The target is a helix-turn-helix motif from Bacteroidota.

Target sequence: MSTVTVQVIKTEADYQEALRRLRQLLNAPQDTPEGDEADVLTLLITAYEDKHVHIEPADPVEVIKLAMDQKDLKQADLAPYMGGRTRVSEVLNRKRGLTKSMIISLSKAFDIPVEALMPKV

Starting binder: SSKEQALEFIVYLLEKGDIKGALIIGRQFFGLKSDETLIRFVFNKKPEIPQESRNKFIELVKENQ

The predicted pose of the binder on its target:
Amino acid sequence: MSTVTVQVIKTEADYQEALRRLRQLLNAPQDTPEGDEADVLTLLITAYEDKHVHIEPADPVEVIKLAMDQKDLKQADLAPYMGGRTRVSEVLNRKRGLTKSMIISLSKAFDIPVEALMPKV
Amino acid sequence: SSKEQALEFIVYLLEKGDIKGALIIGRQFFGLKSDETLIRFVFNKKPEIPQESRNKFIELVKENQ
Repeated sequence: MSTVTVQVIKTEADYQEALRRLRQLLNAPQDTPEGDEADVLTLLITAYEDKHVHIEPADPVEVIKLAMDQKDLKQADLAPYMGGRTRVSEVLNRKRGLTKSMIISLSKAFDIPVEALMPKV
Repeated sequence: SSKEQALEFIVYLLEKGDIKGALIIGRQFFGLKSDETLIRFVFNKKPEIPQESRNKFIELVKENQ
């Protein structure tokens, strides 16, 4: 069993140094001393981030745009699932919210996780 | 599952060179908040990723500094 020296990340400087070290070890093979160090660093970094880095809920419009890029889709391709081209444009410009029907239809049609399209409340 | 779909989506975005988009998905589904933890997570969850792709993803982290 390999051993790894661990230290709690207490400051922003500690955090940045941990990120810098992890960056050097990203491709370290599993079950090696370097891989174990990378995985311990990941746990420590994640714990610091959970306490100090605020994440806003995902913006559904950004998720739709990422899915369009992934699948090489145009707005016209979304229209049948969103009630027409005008509605697609309004949603992508944040003039109109996604309805439950749109969320279900887009999720099924394009394999988008439903949770990524739902508002966080 | 939605987490499996999210992981495949992350890998696709990384293959397209879009690490910022990949992190948006990683934040939502896995609580990942940095490029470094995202890439290490992906490598652990998908050990079959070819070395060429692994090198590409690592370069995305370095370029985003």

All structures here are computed, and every effect comes from comparing predicted interfaces, with nothing measured.

The first mutant, F29Q/I39V, leaves predicted affinity about the same. In binder helix 2, Q29 trades the ring's contacts with target P113 and A116 for a hydrogen bond to the E115 backbone, while V39 in helix 3 still touches target L26. Binder helix 1 gains contact around target P113 but loses some near Q70, so the changes may cancel. The starting design remains the current lead.

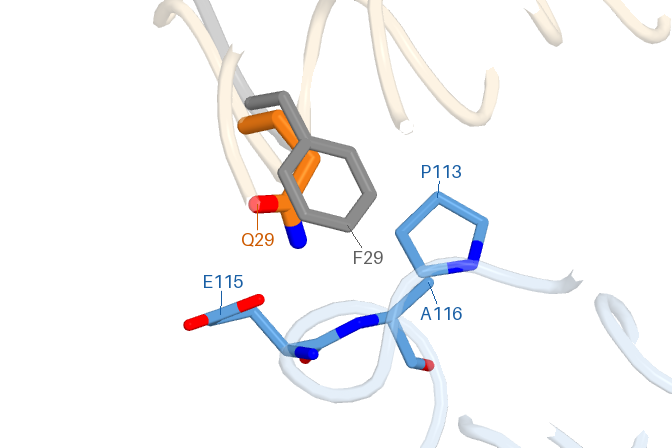
F29Q beside target P113, E115 and A116, with the old side chain gray, the new one orange and target residues blue. These views use one predicted model apiece and draw its polar contacts as dashes; the text goes by what most predictions agree on, which may be fewer bonds.

With F9M/Q51H, predicted affinity is essentially unchanged. Methionine, flexible and hydrophobic, covers target L66, A67 and Q70 from helix 1 as phenylalanine did. In helix 4, H51 gives up the hydrogen bond to target N27 and only grazes it.

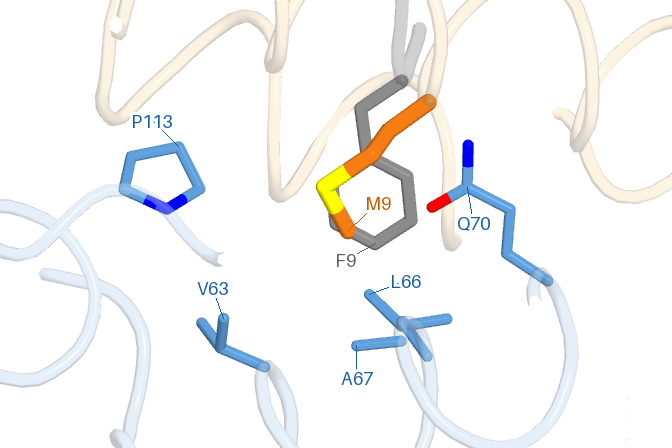
F9M with target V63, L66, A67, Q70 and P113.

F9L/Q65H also makes no real difference to predicted affinity. The smaller L9 reaches only target Q70, and H65 at the binder's C-terminus rests against target R23 without the former hydrogen bond. A new salt bridge from binder K16 to target D69 may compensate.

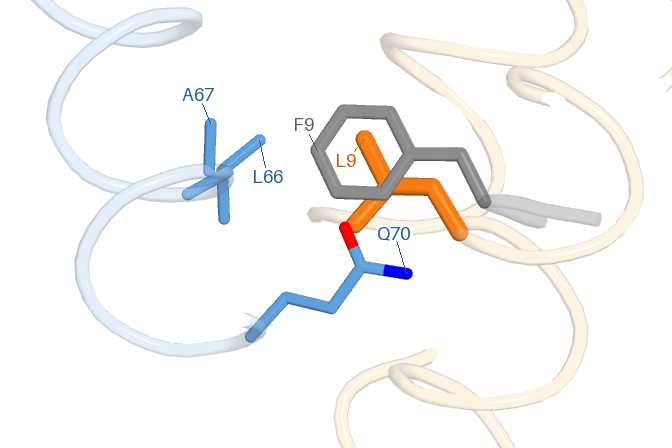
F9L with target L66, A67 and Q70.

Predicted affinity holds steady for G21S/L60F. Adding a side chain at position 21 in helix 2 firms up a faint contact with target L66, but binder I25 loses that same partner. Position 60 in helix 4 has no lasting contact with the target either way.

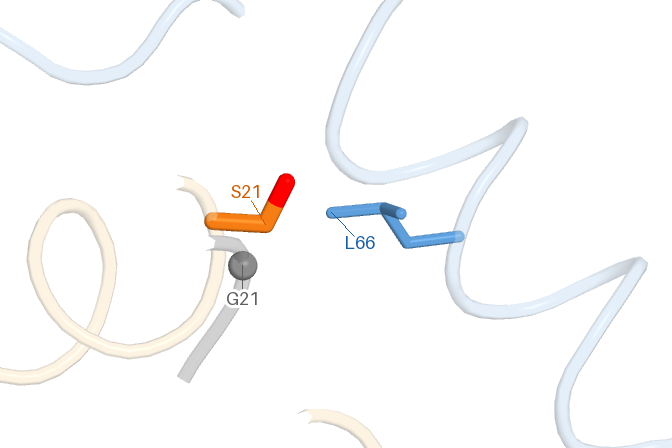
G21S next to target L66.

I25L/Q28F, both in helix 2, has little effect on predicted affinity. L25 lets go of target L66, and F28 replaces a hydrogen bond to the target A58 backbone with nonpolar contact against A58 and A116. Binder F29 meanwhile loses A116, so contact seems mostly redistributed.

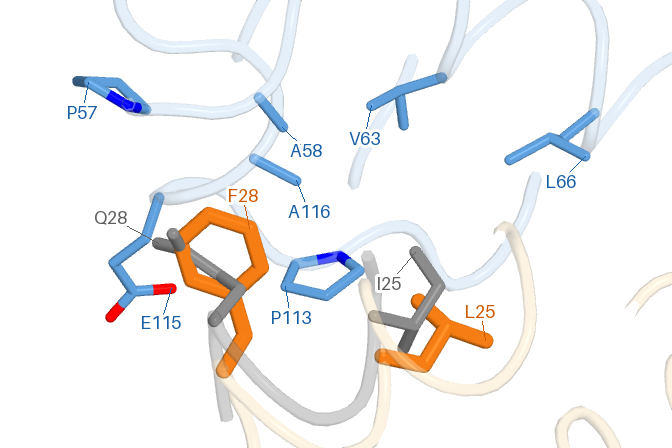
Q28F and I25L with target P57, A58, V63, L66, P113 and A116.

For F29Y/R40Y, predicted affinity stays level. Y29 keeps target P113 but not A116. In helix 3, R40 lies against target L22, L26 and A38, donates hydrogen bonds to the L26, A28 and G35 backbones, and forms a salt bridge with D39. Tyrosine preserves the packing and hydrogen-bonds to G35 and D39, which may be why the charge can be spared.

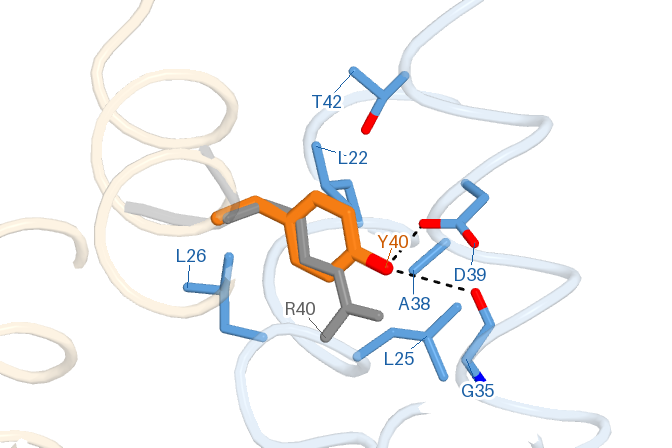
R40Y among target L22, L26, G35, A38 and D39.

Y12F/K16R, in helix 1, gives much the same predicted affinity as the current lead. Without its hydroxyl, residue 12 loses the hydrogen bond to the target D69 backbone and shifts from D69 and Q70 to K71. R16, replacing an unengaged lysine, only brushes target Q70.

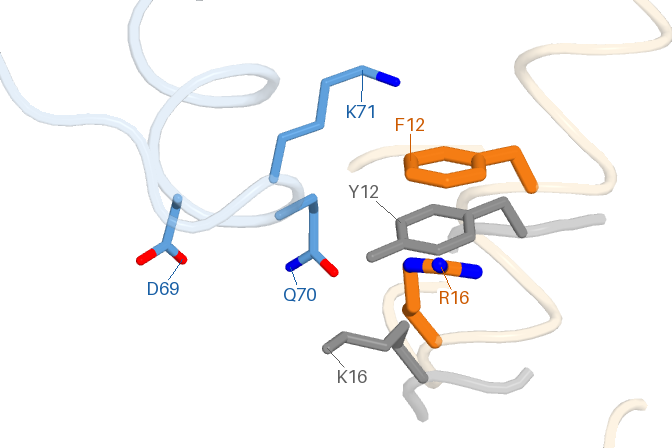
Y12F and K16R near target D69, Q70 and K71.

Y12W/L32F leaves predicted affinity where it was. W12 leans on target Q70 without the bond to D69, again suggesting that this bond is dispensable. F32, in the loop after helix 2, comes just within reach of target T42 and T46.

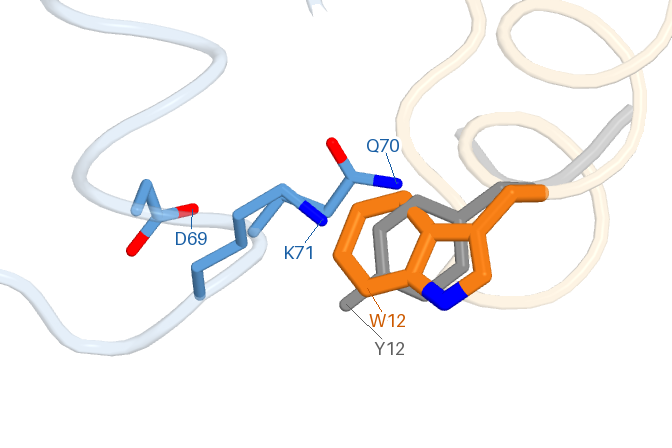
Y12W with target D69, Q70 and K71.

With D18N/R27F, predicted affinity increases, and this mutant becomes the current lead. In helix 2, R27 touched only target I55, whereas F27 covers both I55 and P57, a nonpolar surface well suited to an aromatic ring. In the loop after helix 1, D18 skimmed target L66, while the neutral N18 settles against Q70. Either mutation, or both, could be responsible.

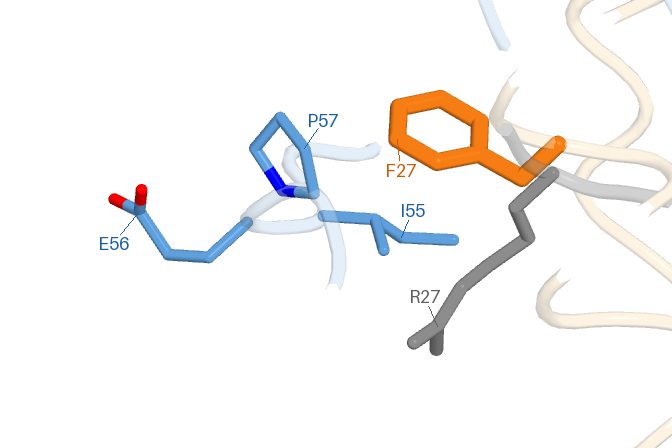
R27F with target I55, E56 and P57.

Predicted affinity decreases sharply for S34L/I39F. In the loop before helix 3, L34 touches target L19 and E49 but cannot make serine's hydrogen bond to E49. F39 loses the contact isoleucine had with target L26. Binder E36, R40 and F43 also shed contacts, suggesting that the added bulk unsettles helix 3. The current lead stays.

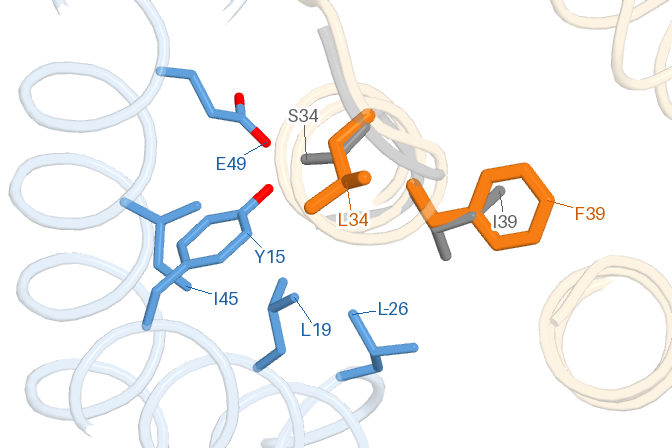
S34L and I39F with target L19, L26, I45 and E49.

L13R/F27W produces no appreciable change in predicted affinity. W27 retains target I55 and P57 and adds E56, consistent with this patch accepting a larger ring. In helix 1, R13 keeps target L66 but loses Q70.

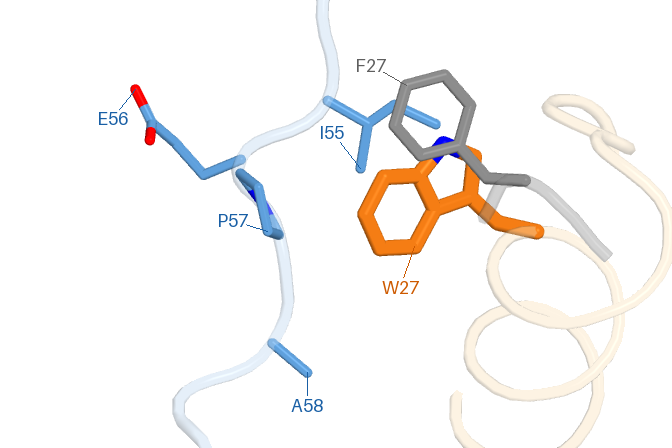
F27W with target I55, E56, P57 and A58.

R54L/I58M, in helix 4, is likewise neutral for predicted affinity. L54 still meets target N27, and M58 covers L26 and N27 as isoleucine did. The hydrogen bonds to N27 from binder positions 51 and 54 both disappear, so packing may be enough here.

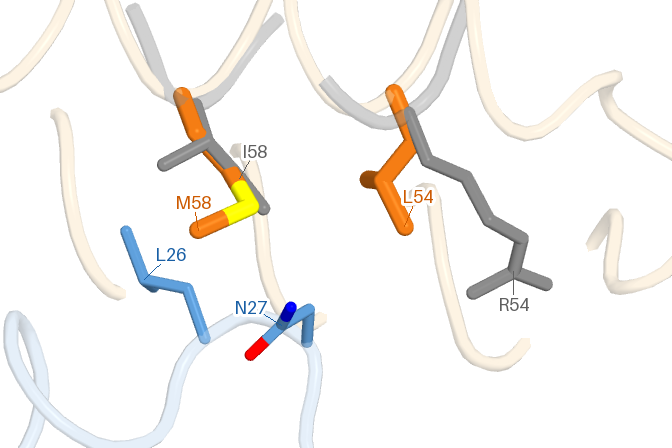
I58M and R54L beside target L26 and N27.

For K33R/E36F, predicted affinity decreases, and the pair is dropped. In the loop before helix 3, R33 gains a salt bridge to target D50 and keeps the hydrogen bond to the V53 backbone, but loses the one to E49. F36 in helix 3 adds target L26 to its contacts with L19, L22 and R23, yet forfeits the salt bridge to R23. The lost polar pairings may outweigh the gains.

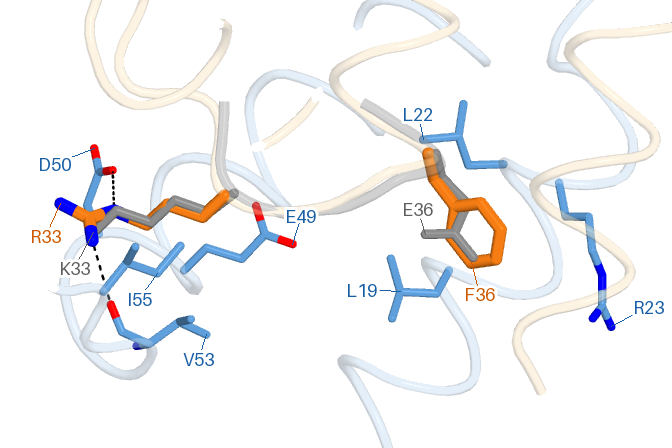
K33R and E36F with target L19, L22, R23, E49, D50 and V53.

Predicted affinity also decreases with F27K/Q28Y. K27 abandons target I55 and P57, and residue 28 moves from target A116 to A58. Binder K33 loses its hydrogen bonds to the target E49 and V53 backbones as well. Lysine is plausibly a poor match for the nonpolar patch, though Y28 may share the blame.

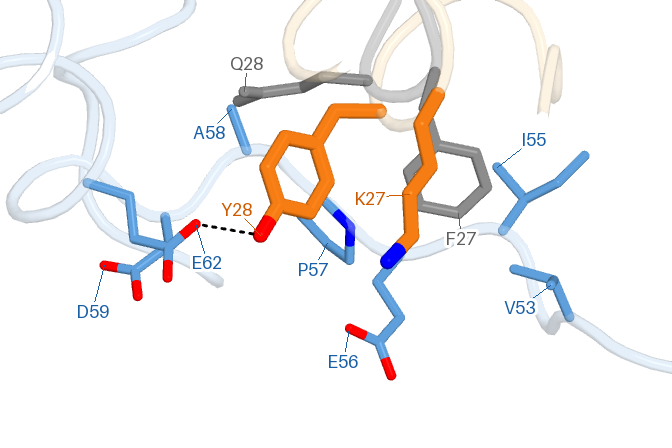
Q28Y and F27K with target V53, I55, P57 and A58.

L13I/K46R increases predicted affinity and is carried forward as the current lead. I13 touches target L66 and Q70 just as leucine did, and position 46, in the loop after helix 3, stays clear of the target. Binder A6 now meets target P113, perhaps through a small shift of helix 1, but the contacts do not really explain the gain.

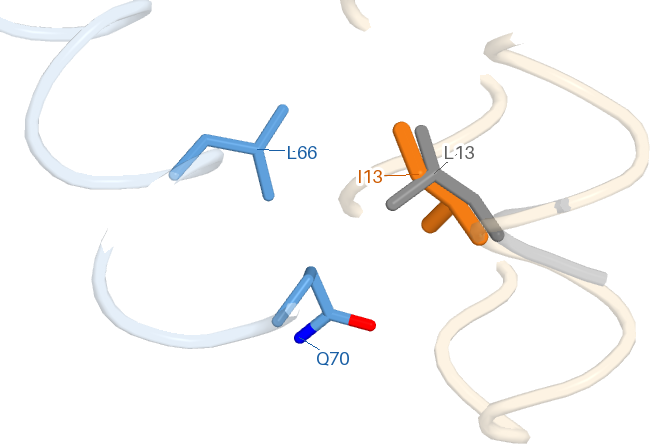
L13I with target L66 and Q70.

With A6F/F27L, predicted affinity decreases. F6 in helix 1 extends from target P113 to E115 and A116, but binder F29 loses P113, possibly crowded out. L27 holds target I55 and falls short of P57, so hydrophobicity alone may not replace the ring. Neither mutation is kept.

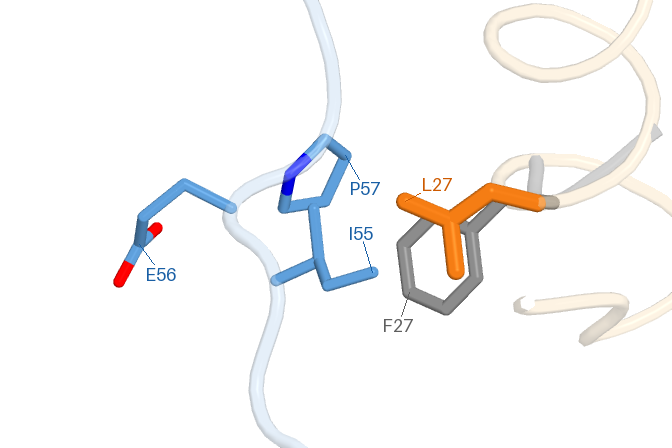
F27L with target I55, E56 and P57.

E36D/R54K hardly moves predicted affinity. Although shorter, D36 keeps the salt bridge to target R23 and the packing against L19, L22 and R23. K54 loses the hydrogen bond to target N27 and nearly all contact with it, at little apparent cost.

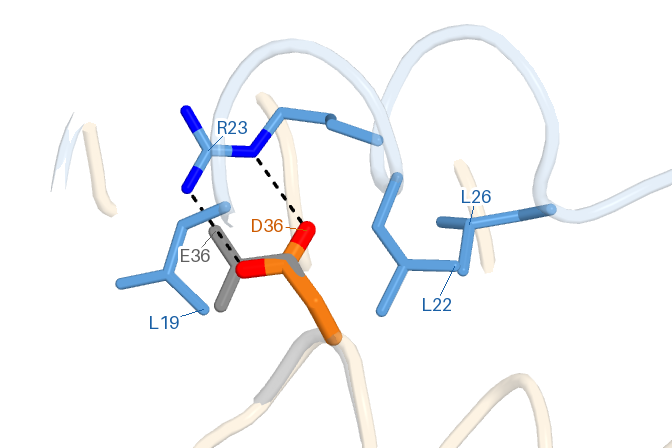
E36D with target L19, L22, R23 and L26.

Predicted affinity decreases for N18K/V61Q. K18 exchanges contact with target Q70 for a salt bridge to D69, while binder Y12 loses the current lead's hydrogen bond to the Q70 backbone and A6 leaves target P113. Q61 in helix 4 still touches target R23 and L26, but puts a polar amide beside the leucine. Either a displaced helix 1 or that mismatch could account for the decrease.

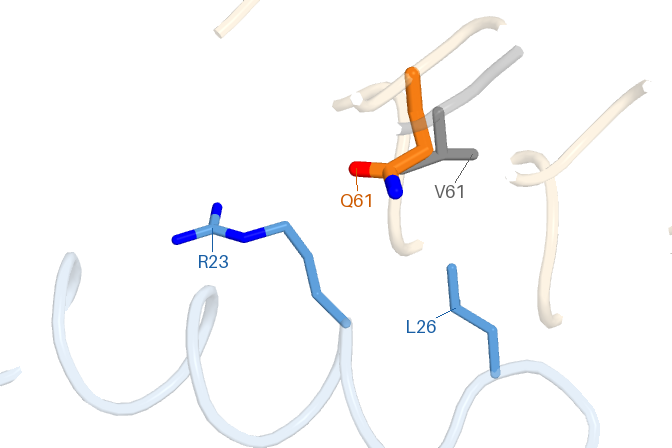
V61Q beside target R23 and L26.

The best design is therefore L13I/D18N/R27F/K46R. Its predicted affinity is far higher than that of the starting binder, and its interface is modelled with confidence.

Final binder: SSKEQALEFIVYILEKGNIKGALIIGFQFFGLKSDETLIRFVFNKRPEIPQESRNKFIELVKENQ

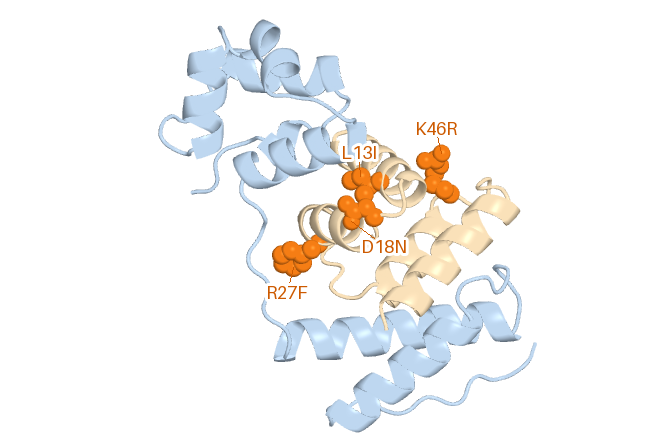
The final complex, with the target pale blue, the binder pale orange and the mutated side chains as orange spheres.

Because the mutations come in pairs, what this target wants at any one position is an inference. The predictions favor an aromatic ring at binder position 27, phenylalanine or tryptophan, spanning target I55 and P57. They also favor neutral N18 and hydrophobic I13 near target L66 and Q70, with a small residue at binder position 6 leaving room for F29 against target P113.

Binder helices 3 and 4 carry the other side of the interface, surrounding target L26 with I39, R40, F43, I58 and V61. Here the predictions favor compact aliphatic side chains at 39 and 61, an acid at 36 for target R23, and a large side chain at 40 that can both pack and hydrogen-bond to target G35 and D39. Binder K33 and S34 are best kept for their hydrogen bonds to target E49, while positions 9, 12, 51 and 54 are more forgiving.

The changes to avoid are those in the pairs predicted to bind more weakly, above all added bulk at binder positions 34 and 39 together, and also loss of the ring at 27, the acid at 36 or the nonpolar side chain at 61. A new salt bridge or a broader hydrophobic contact is no guarantee of higher predicted affinity when existing contacts are lost along with it.